The starting design was a 126-residue nanobody modelled against globin CTT-VI from the midge Chironomus thummi thummi, sitting on a mostly helical face of the target.

Target sequence: AVLTTEQADLVKKTWSTVKFNEVDILYAVFKAYPDIMAKFPQFAGKDLDSIKDSAAFATHATRIVSFLSEVISLAGSDANIPAIQNLAKELATSHKPRGVSKDQFTEFRTALFTYLKAHINFDGPTETAWTLALDTTYAMLFSAMDS

Starting nanobody: EVQLVESGGGVVQPGGSLRLSCAASGFTFSDAFLYWYRQAAGIERELIASIMGGDDTLYVDSVKGRFTISRDNSENTMYLQMNSLRAEDTGLYYCAKLDLEALLNIKNRGSPLFVWGQGTLVTVSS

A model of the two together, with the target as the first chain:
């Protein structure tokens, strides 16, 4: 299996502690990587602090976190790999019109992982589990972007 | 025909440095998800560092600030620079590549997720 049951449980448990901070997560991503923010027409060219409290920002943050939560809920069973792959294909397809590059998805992953490490008390097994979870999902995403 | 060959291991004193290399062939190196693992005697292999397409790197806390993972796409080679070595860093060091085809080819359940090199031994002793 991609993740063991134990690794999947670690990811799910630790994710549950931060997943309700949707706006803060997206804020951290845009703060770290303004070129990601520029890919969103409704946010492009605006001051990040001025839009953080907007309904549009909250809606987008919730969509991103809901997507991650769905992927994480499927972790730990090989039977769920086709579903995760389909989610990765949907993500690739929905971002194609915006011209989002692999490098920009990588920036998001870096910002997300940095946020998680700052807000989750990682031990070695937890850090390994998250690394595998993100990398396998991103490998599926990048494969979908190339097809 | 994916191949990963580690080198650069050896015996070094505490506080010393080593640079490990992983020469790769049989895949598109610049797109790969690559890893260094280590294995002390009697213990399971443990992840210590990873690098994905571009220069996006991650480290476990026990090596952060001491070890640096890098790669040279023109040489198809990944590196691990190990500084301030400690006795607990002793072990067999493996490079690994995420096997995307195994991941996506569910009919072969139980296939290894990683392709592994054969390892290179690092001994830190006085």
């Amino acid at each position: 299996a991609v993740l063991t049951t134990e690794q999947a449980d670690l990811v799910k448990k630790t994710w549950s502690t931060v997943k309700f901070n949707e706006v803060d997560i997206l804020y951290a991503v845009f703060k770290a990587y303004p070129d990601i923010m520029a890919k969103f027409p409704q946010f492009a060219g605006k001051d990040l602090d001025s839009i953080k409290d907007s309904a549009a920002f909250a809606t987008h943050a919730t969509r991103i976190v809901s997507f991650l939560s769905e992927v994480i809920s499927l972790a730990g069973s090989d039977a769920n790999i086709p579903a995760i792959q389909n989610l990765a294909k949907e993500l690739a397809t929905s971002h194609k019109p915006r011209g989002v590059s692999k490098d920009q998805f990588t920036e998001f992953r870096t910002a997300l992982f940095t946020y998680l490490k700052a807000h989750i008390n990682f031990d070695g097994p937890t850090e390994t589990a998250w690394t595998l979870a993100l990398d396998t999902t991103y490998a599926m995403l990048f494969s979908a972007m190339d097809s | 025909e994916v191949q990963l060959v580690e080198s650069g291991g050896g015996v070094v004193q505490p506080g010393g440095s080593l640079r490990l290399s992983c020469a790769a062939s049989g895949f598109t190196f610049s797109d790969a998800f690559l890893y260094w693992y280590r294995q002390a005697a009697g213990i399971e292999r443990e992840l210590i560092a990873s690098i994905m397409g571009g220069d996006d790197t991650l480290y476990v806390d026990s090596v952060k600030g001491r070890f640096t993972i890098s790669r040279d796409n023109s040489e198809n080679t990944m590196y691990l620079q190990m500084n301030s070595l400690r006795a607990e860093d002793t072990g067999l060091y493996y490079c690994a590549k995420l096997d995307l085809e195994a991941l996506l080819n569910i009919k072969n359940r139980g296939s290894p997720l990683f392709v592994w090199g054969q390892g290179t031994l690092v001994t830190v002793s006085s």

All structures and binding outcomes described here were predicted by computer, and none was measured. Residues are numbered sequentially along each chain, without an antibody numbering scheme.

From CDR1, F33 lay against target D135, Y138, A139 and F142, while Y35 hydrogen-bonded to target D135. CDR2 brought M52, D56 and L58 around target R109, and framework D61 formed a salt bridge with target K117. CDR3 spread four leucines, an isoleucine and a phenylalanine over a patch that included target V2, L132, T136 and M140. Each variant was made from the running best and compared with it.

D56S was predicted to be helpful. The aspartate had formed a salt bridge with target R109 and a hydrogen bond with target T110, and serine gave up both, keeping only the contact with target T106. Those polar bonds may not have repaid the cost of stripping water from a carboxylate. S56 was carried forward.

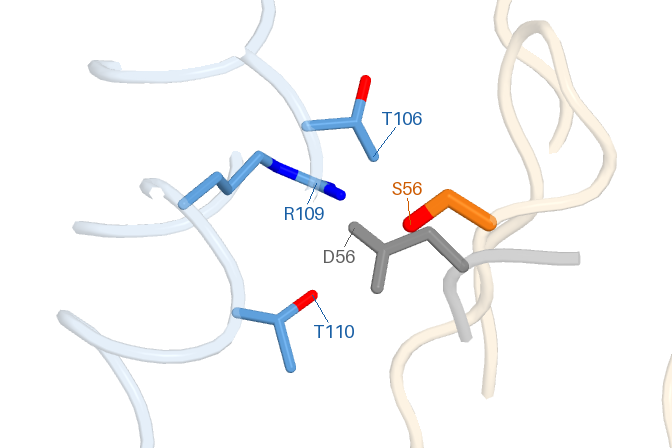
D56S beside target T106, R109 and T110, with the old side chain in gray, the new one in orange and target residues in blue. Dashes in these pictures mark polar contacts in a single prediction; the text goes by what most predictions agree on, which may be fewer bonds.

With L58R/L104V, predicted affinity rose. Arginine kept the leucine's contacts with target R109 and F113 and added a salt bridge to target E127, despite coming near the positive target K117. V104 touched target Q85 and M140 as leucine had, while binder Y35 and L113 lost some packing. The new charge pair is a plausible source of the gain, although the mutations were not tested separately. Both entered the running best.

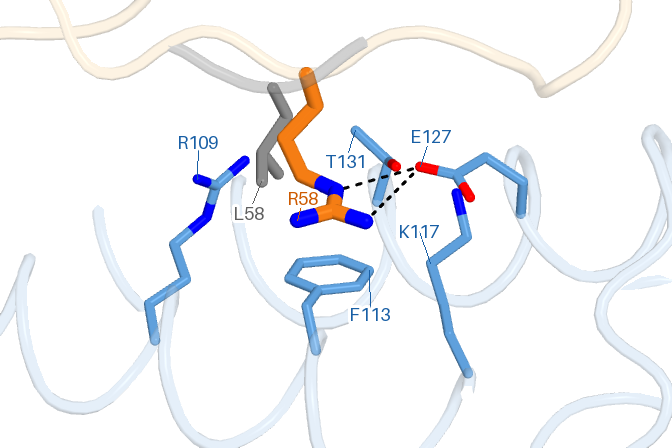
L58R among target R109, F113, K117 and E127.

R58K/L103M was predicted to be harmful. Lysine still paired with target E127 and lay against target F113, but traded contact with target R109 for T131. Methionine at binder position 103 met the same target residues as leucine: V2, T136 and M140. Such similar contacts do not explain the loss, and neither mutation was kept.

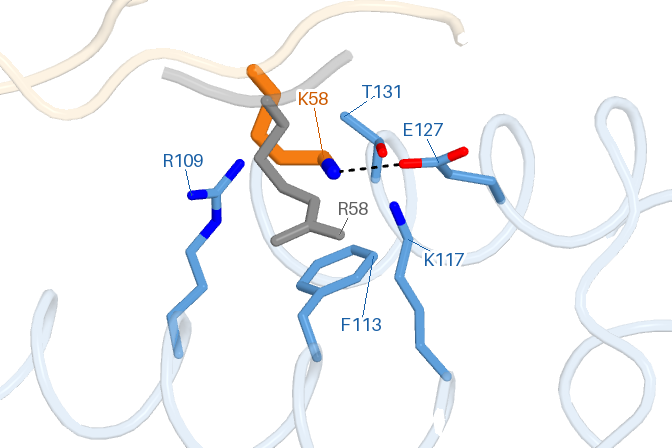
R58K with target R109, F113, E127 and T131.

S56A/V104L/N108G raised predicted affinity. Alanine, like serine, only grazed target T106 and R109. The restored L104 met target Q85 and M140, and binder position 108 had no lasting contact before or after. Further along CDR3, however, S111 gained a backbone-to-backbone hydrogen bond with target A1, and L113 regained target L132. Glycine's flexibility or leucine's longer reach may have let the loop settle differently. This variant became the running best.

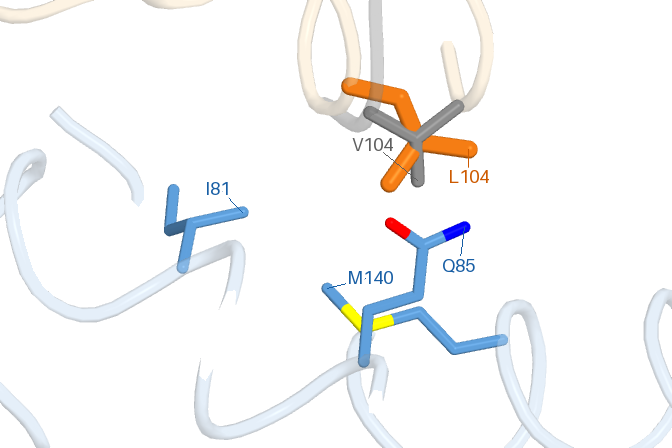
V104L next to target I81, Q85 and M140.

For F33V/A56Y/G110I, predicted affinity fell sharply. The variant could not be placed reliably on the target, so only the old contacts offer clues. Binder F33 had covered target D135, Y138, A139 and F142, a span that valine is too short to match. Binder A56 and G110 had been small residues at the edge of contact, where bulky replacements might clash. Any of these could have contributed, and all were discarded.

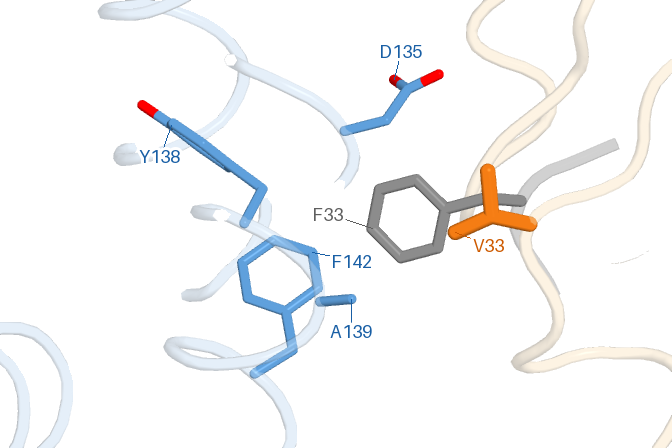
F33V with target D135, Y138, A139 and F142.

F33K/L100N was predicted to be very harmful, and no dependable binding arrangement emerged. Binder F33 and L100 had both rested on target A139, whose small methyl side chain lets large nonpolar groups approach the helix closely. Exchanging them for a charged amine and a polar amide probably made this patch costly to bury.

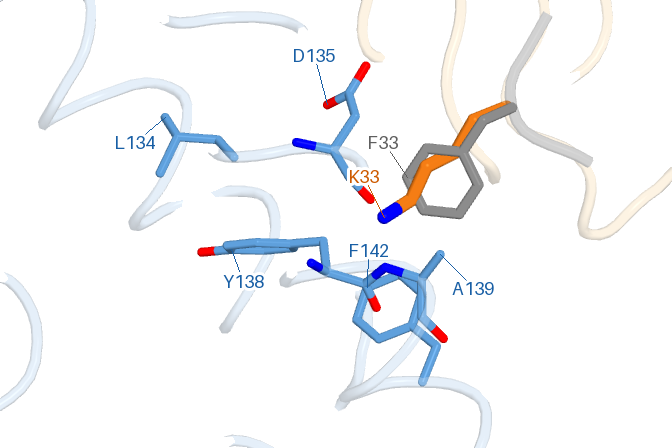
F33K laid onto the earlier design's pose, near target D135, Y138, A139 and F142.

F33H/S111W/L113W brought a large fall in predicted affinity and left the position of the binder uncertain. Histidine offered a smaller, more polar ring to the surface around target Y138 and F142. The tryptophans added bulk where binder S111 had bonded to the backbone of target A1 and binder L113 had fitted against target V2 and L132. Poorer packing at one site and crowding at the other are both possible causes.

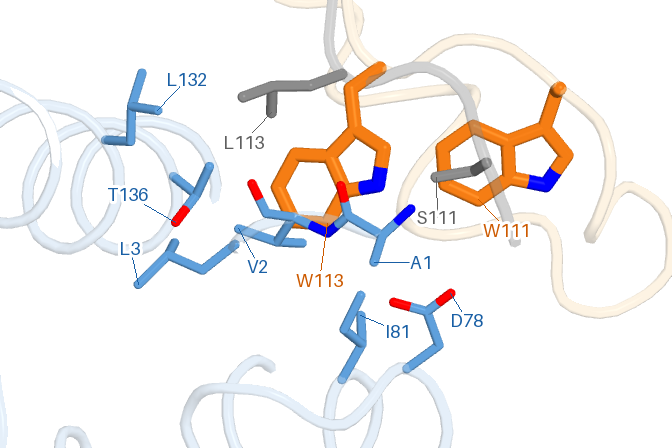
L113W and S111W laid onto the earlier design's pose, near target A1, V2, D78 and L132.

The variant A56V/I106L/F114W was predicted to be strongly harmful. V56 settled against target T106, L106 kept target I81 but lost D78, and W114 reached target V2 as well as L132. Neighbouring contacts shifted: binder L98 moved from target T136 to V2, binder L103 left V2, and binder S111 lost its backbone bond to target A1. The larger ring may have disturbed the fit of CDR3 around the target's N-terminus, though its effect was not isolated.

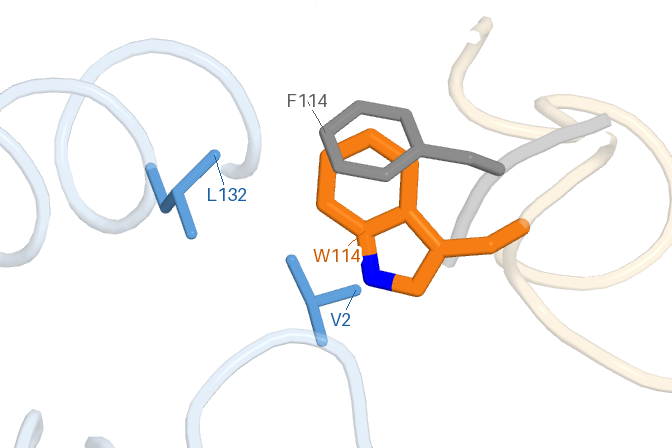
F114W against target V2 and L132.

Predicted affinity fell steeply with F33Y/L98H/L100V, which gave no trustworthy model of the complex. Tyrosine added a hydroxyl to the ring that had lain along target Y138 and F142. Histidine replaced a leucine resting on target D135 and T136, and valine shortened the side chain on target A139. Each change looks modest, but all faced the same helix and together may have spoiled its packing. The running best stayed as it was.

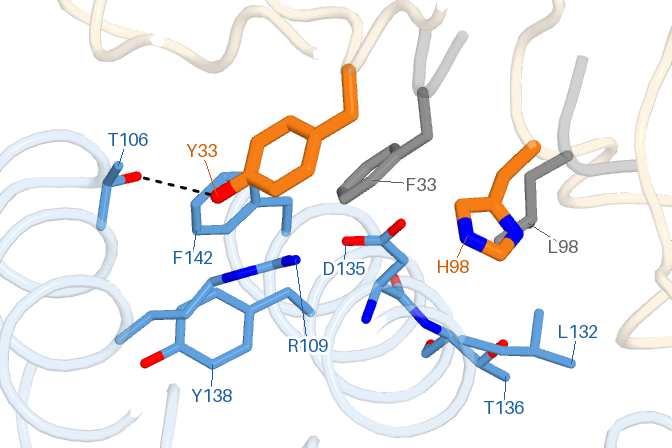
F33Y and L98H with target D135, T136, Y138 and F142.

G53P/D55G was predicted to be helpful. Glycine 53 had only brushed target T106, whereas proline packed against target F142. Binder M52 picked up contact with target Y138, and binder L103 lost target T136. Position 55 stayed clear of the target in both forms. Proline's nonpolar ring suits an aromatic neighbour, and a rigid proline with a flexible glycine nearby may also have favoured a useful CDR2 turn. Both mutations were carried forward.

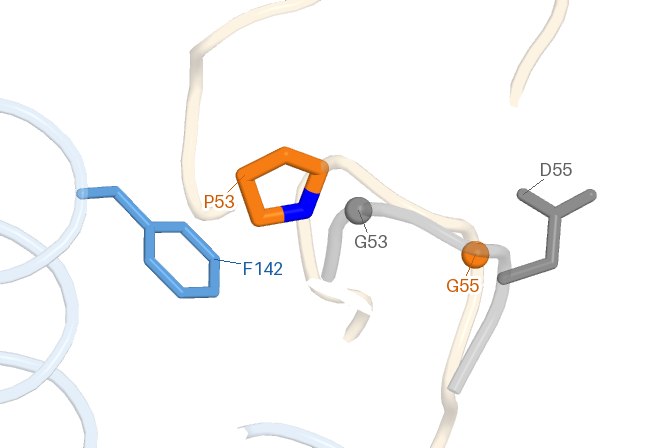
G53P and D55G near target F142.

With R58W/L98N, predicted affinity fell a long way. Tryptophan spread over target F113, E127, T128 and T131, but a hydrogen bond replaced the salt bridge to E127. Asparagine only skimmed target D135 and T136, where leucine had packed. The salt bridge from binder D61 to target K117 and the backbone bond from binder S111 to target A1 also disappeared. The broader footprint at position 58 apparently could not make up for these losses.

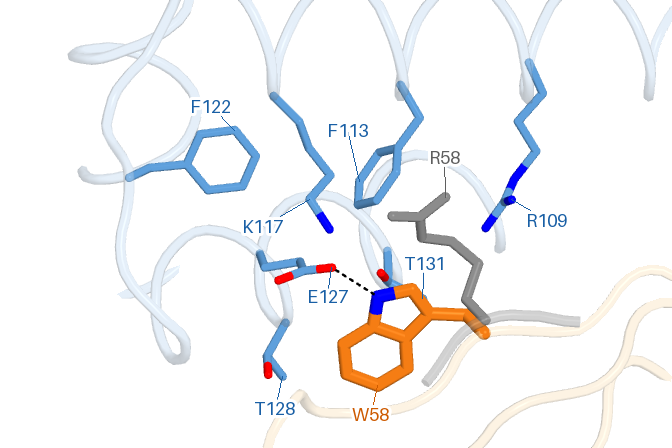
R58W among target F113, E127, T128 and T131.

I106G/G110P/S111E was predicted to be harmless, leaving binding about level. Binder position 106 had no persistent contact in either design, and position 110 remained at the fringe of target D78. E111 lost the serine's backbone hydrogen bond to target D78 but kept the one to target A1, a reminder that a bond between two backbones can survive a new side chain. With no gain, the variant was set aside.

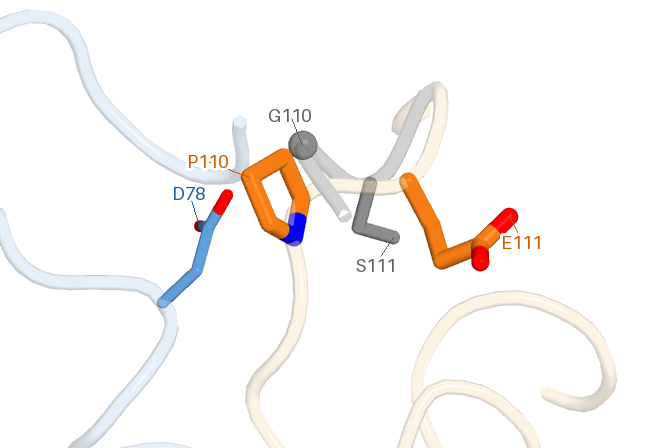
S111E and G110P beside target D78.

R58H/S111G lowered predicted affinity. Histidine touched target F113 and hydrogen-bonded to target E127, but this shorter, mostly neutral side chain made no salt bridge. G111 let go of both target A1 and D78, perhaps because glycine loosened the loop. Either loss could account for the result, which renewed contact between binder L103 and target T136 did not offset.

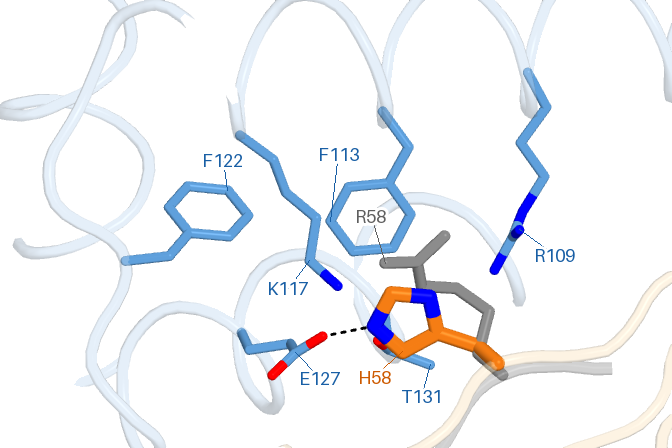
R58H with target F113, K117 and E127.

The pair S50D/L104K was predicted to be harmful. Binder S50 had made little contact, and aspartate gained a salt bridge with target R109 while also approaching the negative target D135. K104 exchanged leucine's packing on target Q85 and M140 for a hydrogen bond to target S143. Charge repulsion, lost nonpolar packing or both probably outweighed the new polar bonds.

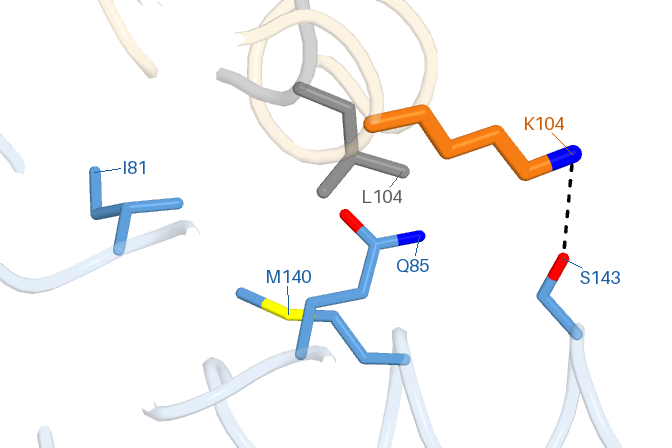
L104K near target Q85, M140 and S143.

Predicted affinity fell with R58H/L113A. Here histidine lay against target E127 and T131 and hydrogen-bonded to target T128, without arginine's salt bridge or its contact with target F113. Binder D61 also lost its pairing with target K117. Alanine at binder position 113 kept target V2 but no longer reached L132. Both variants carrying H58 had fared worse, which casts suspicion on the histidine without isolating it.

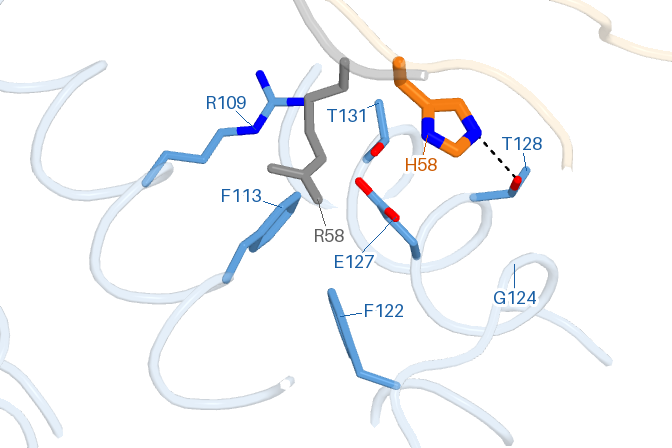
R58H with target F113, E127, T128 and T131.

A56G/R58T was predicted to be harmful. Glycine, like alanine, hardly met target T106. Threonine retained target F113 but had neither the length nor the charge to pair with target E127. The bridge from binder D61 to target K117 was lost too, as was binder L113's contact with target L132. Since little changed at position 56, removing the arginine is the likelier cause.

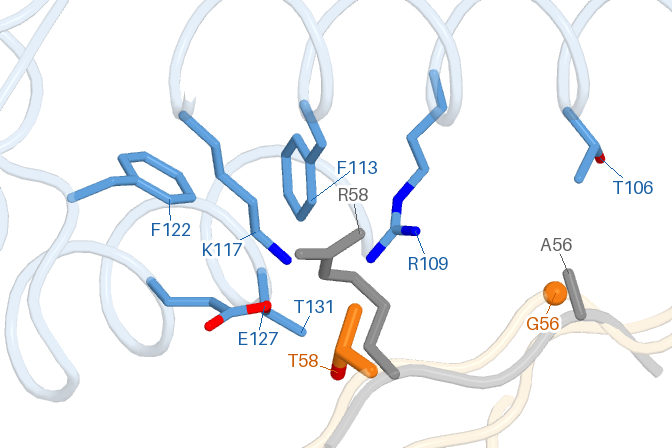
R58T and A56G near target T106, R109, F113 and E127.

N105R/R109S/L113A left predicted affinity essentially unchanged and was not adopted. Binder position 105 made no regular contact, and the binder's own R109 gave up only a glancing one with target D78. A113 lost target L132 but touched target A1 and V2. Meanwhile binder Y35 reached target L132, and binder L98 and F114 reached target V2, so neighbours may have compensated for the smaller side chain. This tolerance suggests that R58H was the costlier half of R58H/L113A.

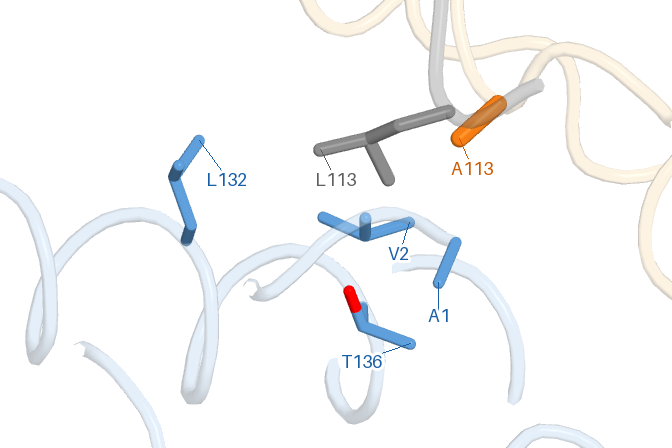
L113A beside target A1, V2, L132 and T136.

The best design overall was the one produced by G53P/D55G. It differed from the start by G53P/D55G/D56A/L58R/N108G, had a confidently modelled interface and was predicted to bind far better.

Final nanobody: EVQLVESGGGVVQPGGSLRLSCAASGFTFSDAFLYWYRQAAGIERELIASIMPGGATRYVDSVKGRFTISRDNSENTMYLQMNSLRAEDTGLYYCAKLDLEALLNIKGRGSPLFVWGQGTLVTVSS

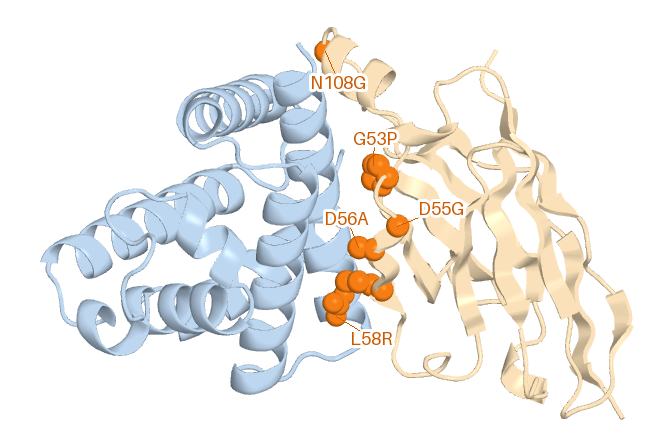
The whole final complex, with the target in pale blue, the binder in pale orange and side chains that differ from the start as orange spheres.

Against this target, the predictions favoured nonpolar cover along the helix running through target L132 to F142. Binder F33 and M52 supplied it around target Y138 and F142, joined by P53, which arrived together with G55. Leucines at binder positions 98, 100, 103 and 104, along with F114, extended the cover toward target V2 and M140, while binder Y35 offered a hydrogen bond to target D135. At binder position 58, arginine was preferred, being long enough to lie on target F113 and pair with target E127, and binder D61 paired with target K117 nearby. A small, neutral residue suited position 56, and the better designs held the backbone of binder residue 111 against target A1.

The predictions argued against replacing binder F33 or R58, even with close relatives, and against polar residues at 98, 100 or 104, an acid at 50, or tryptophans near the target's N-terminus. Each of these warnings came from variants with several mutations, so the blame is shared. Binder positions 105, 106, 109 and 110, which made little contact in the final design, accepted some substitutions with no predicted gain or loss.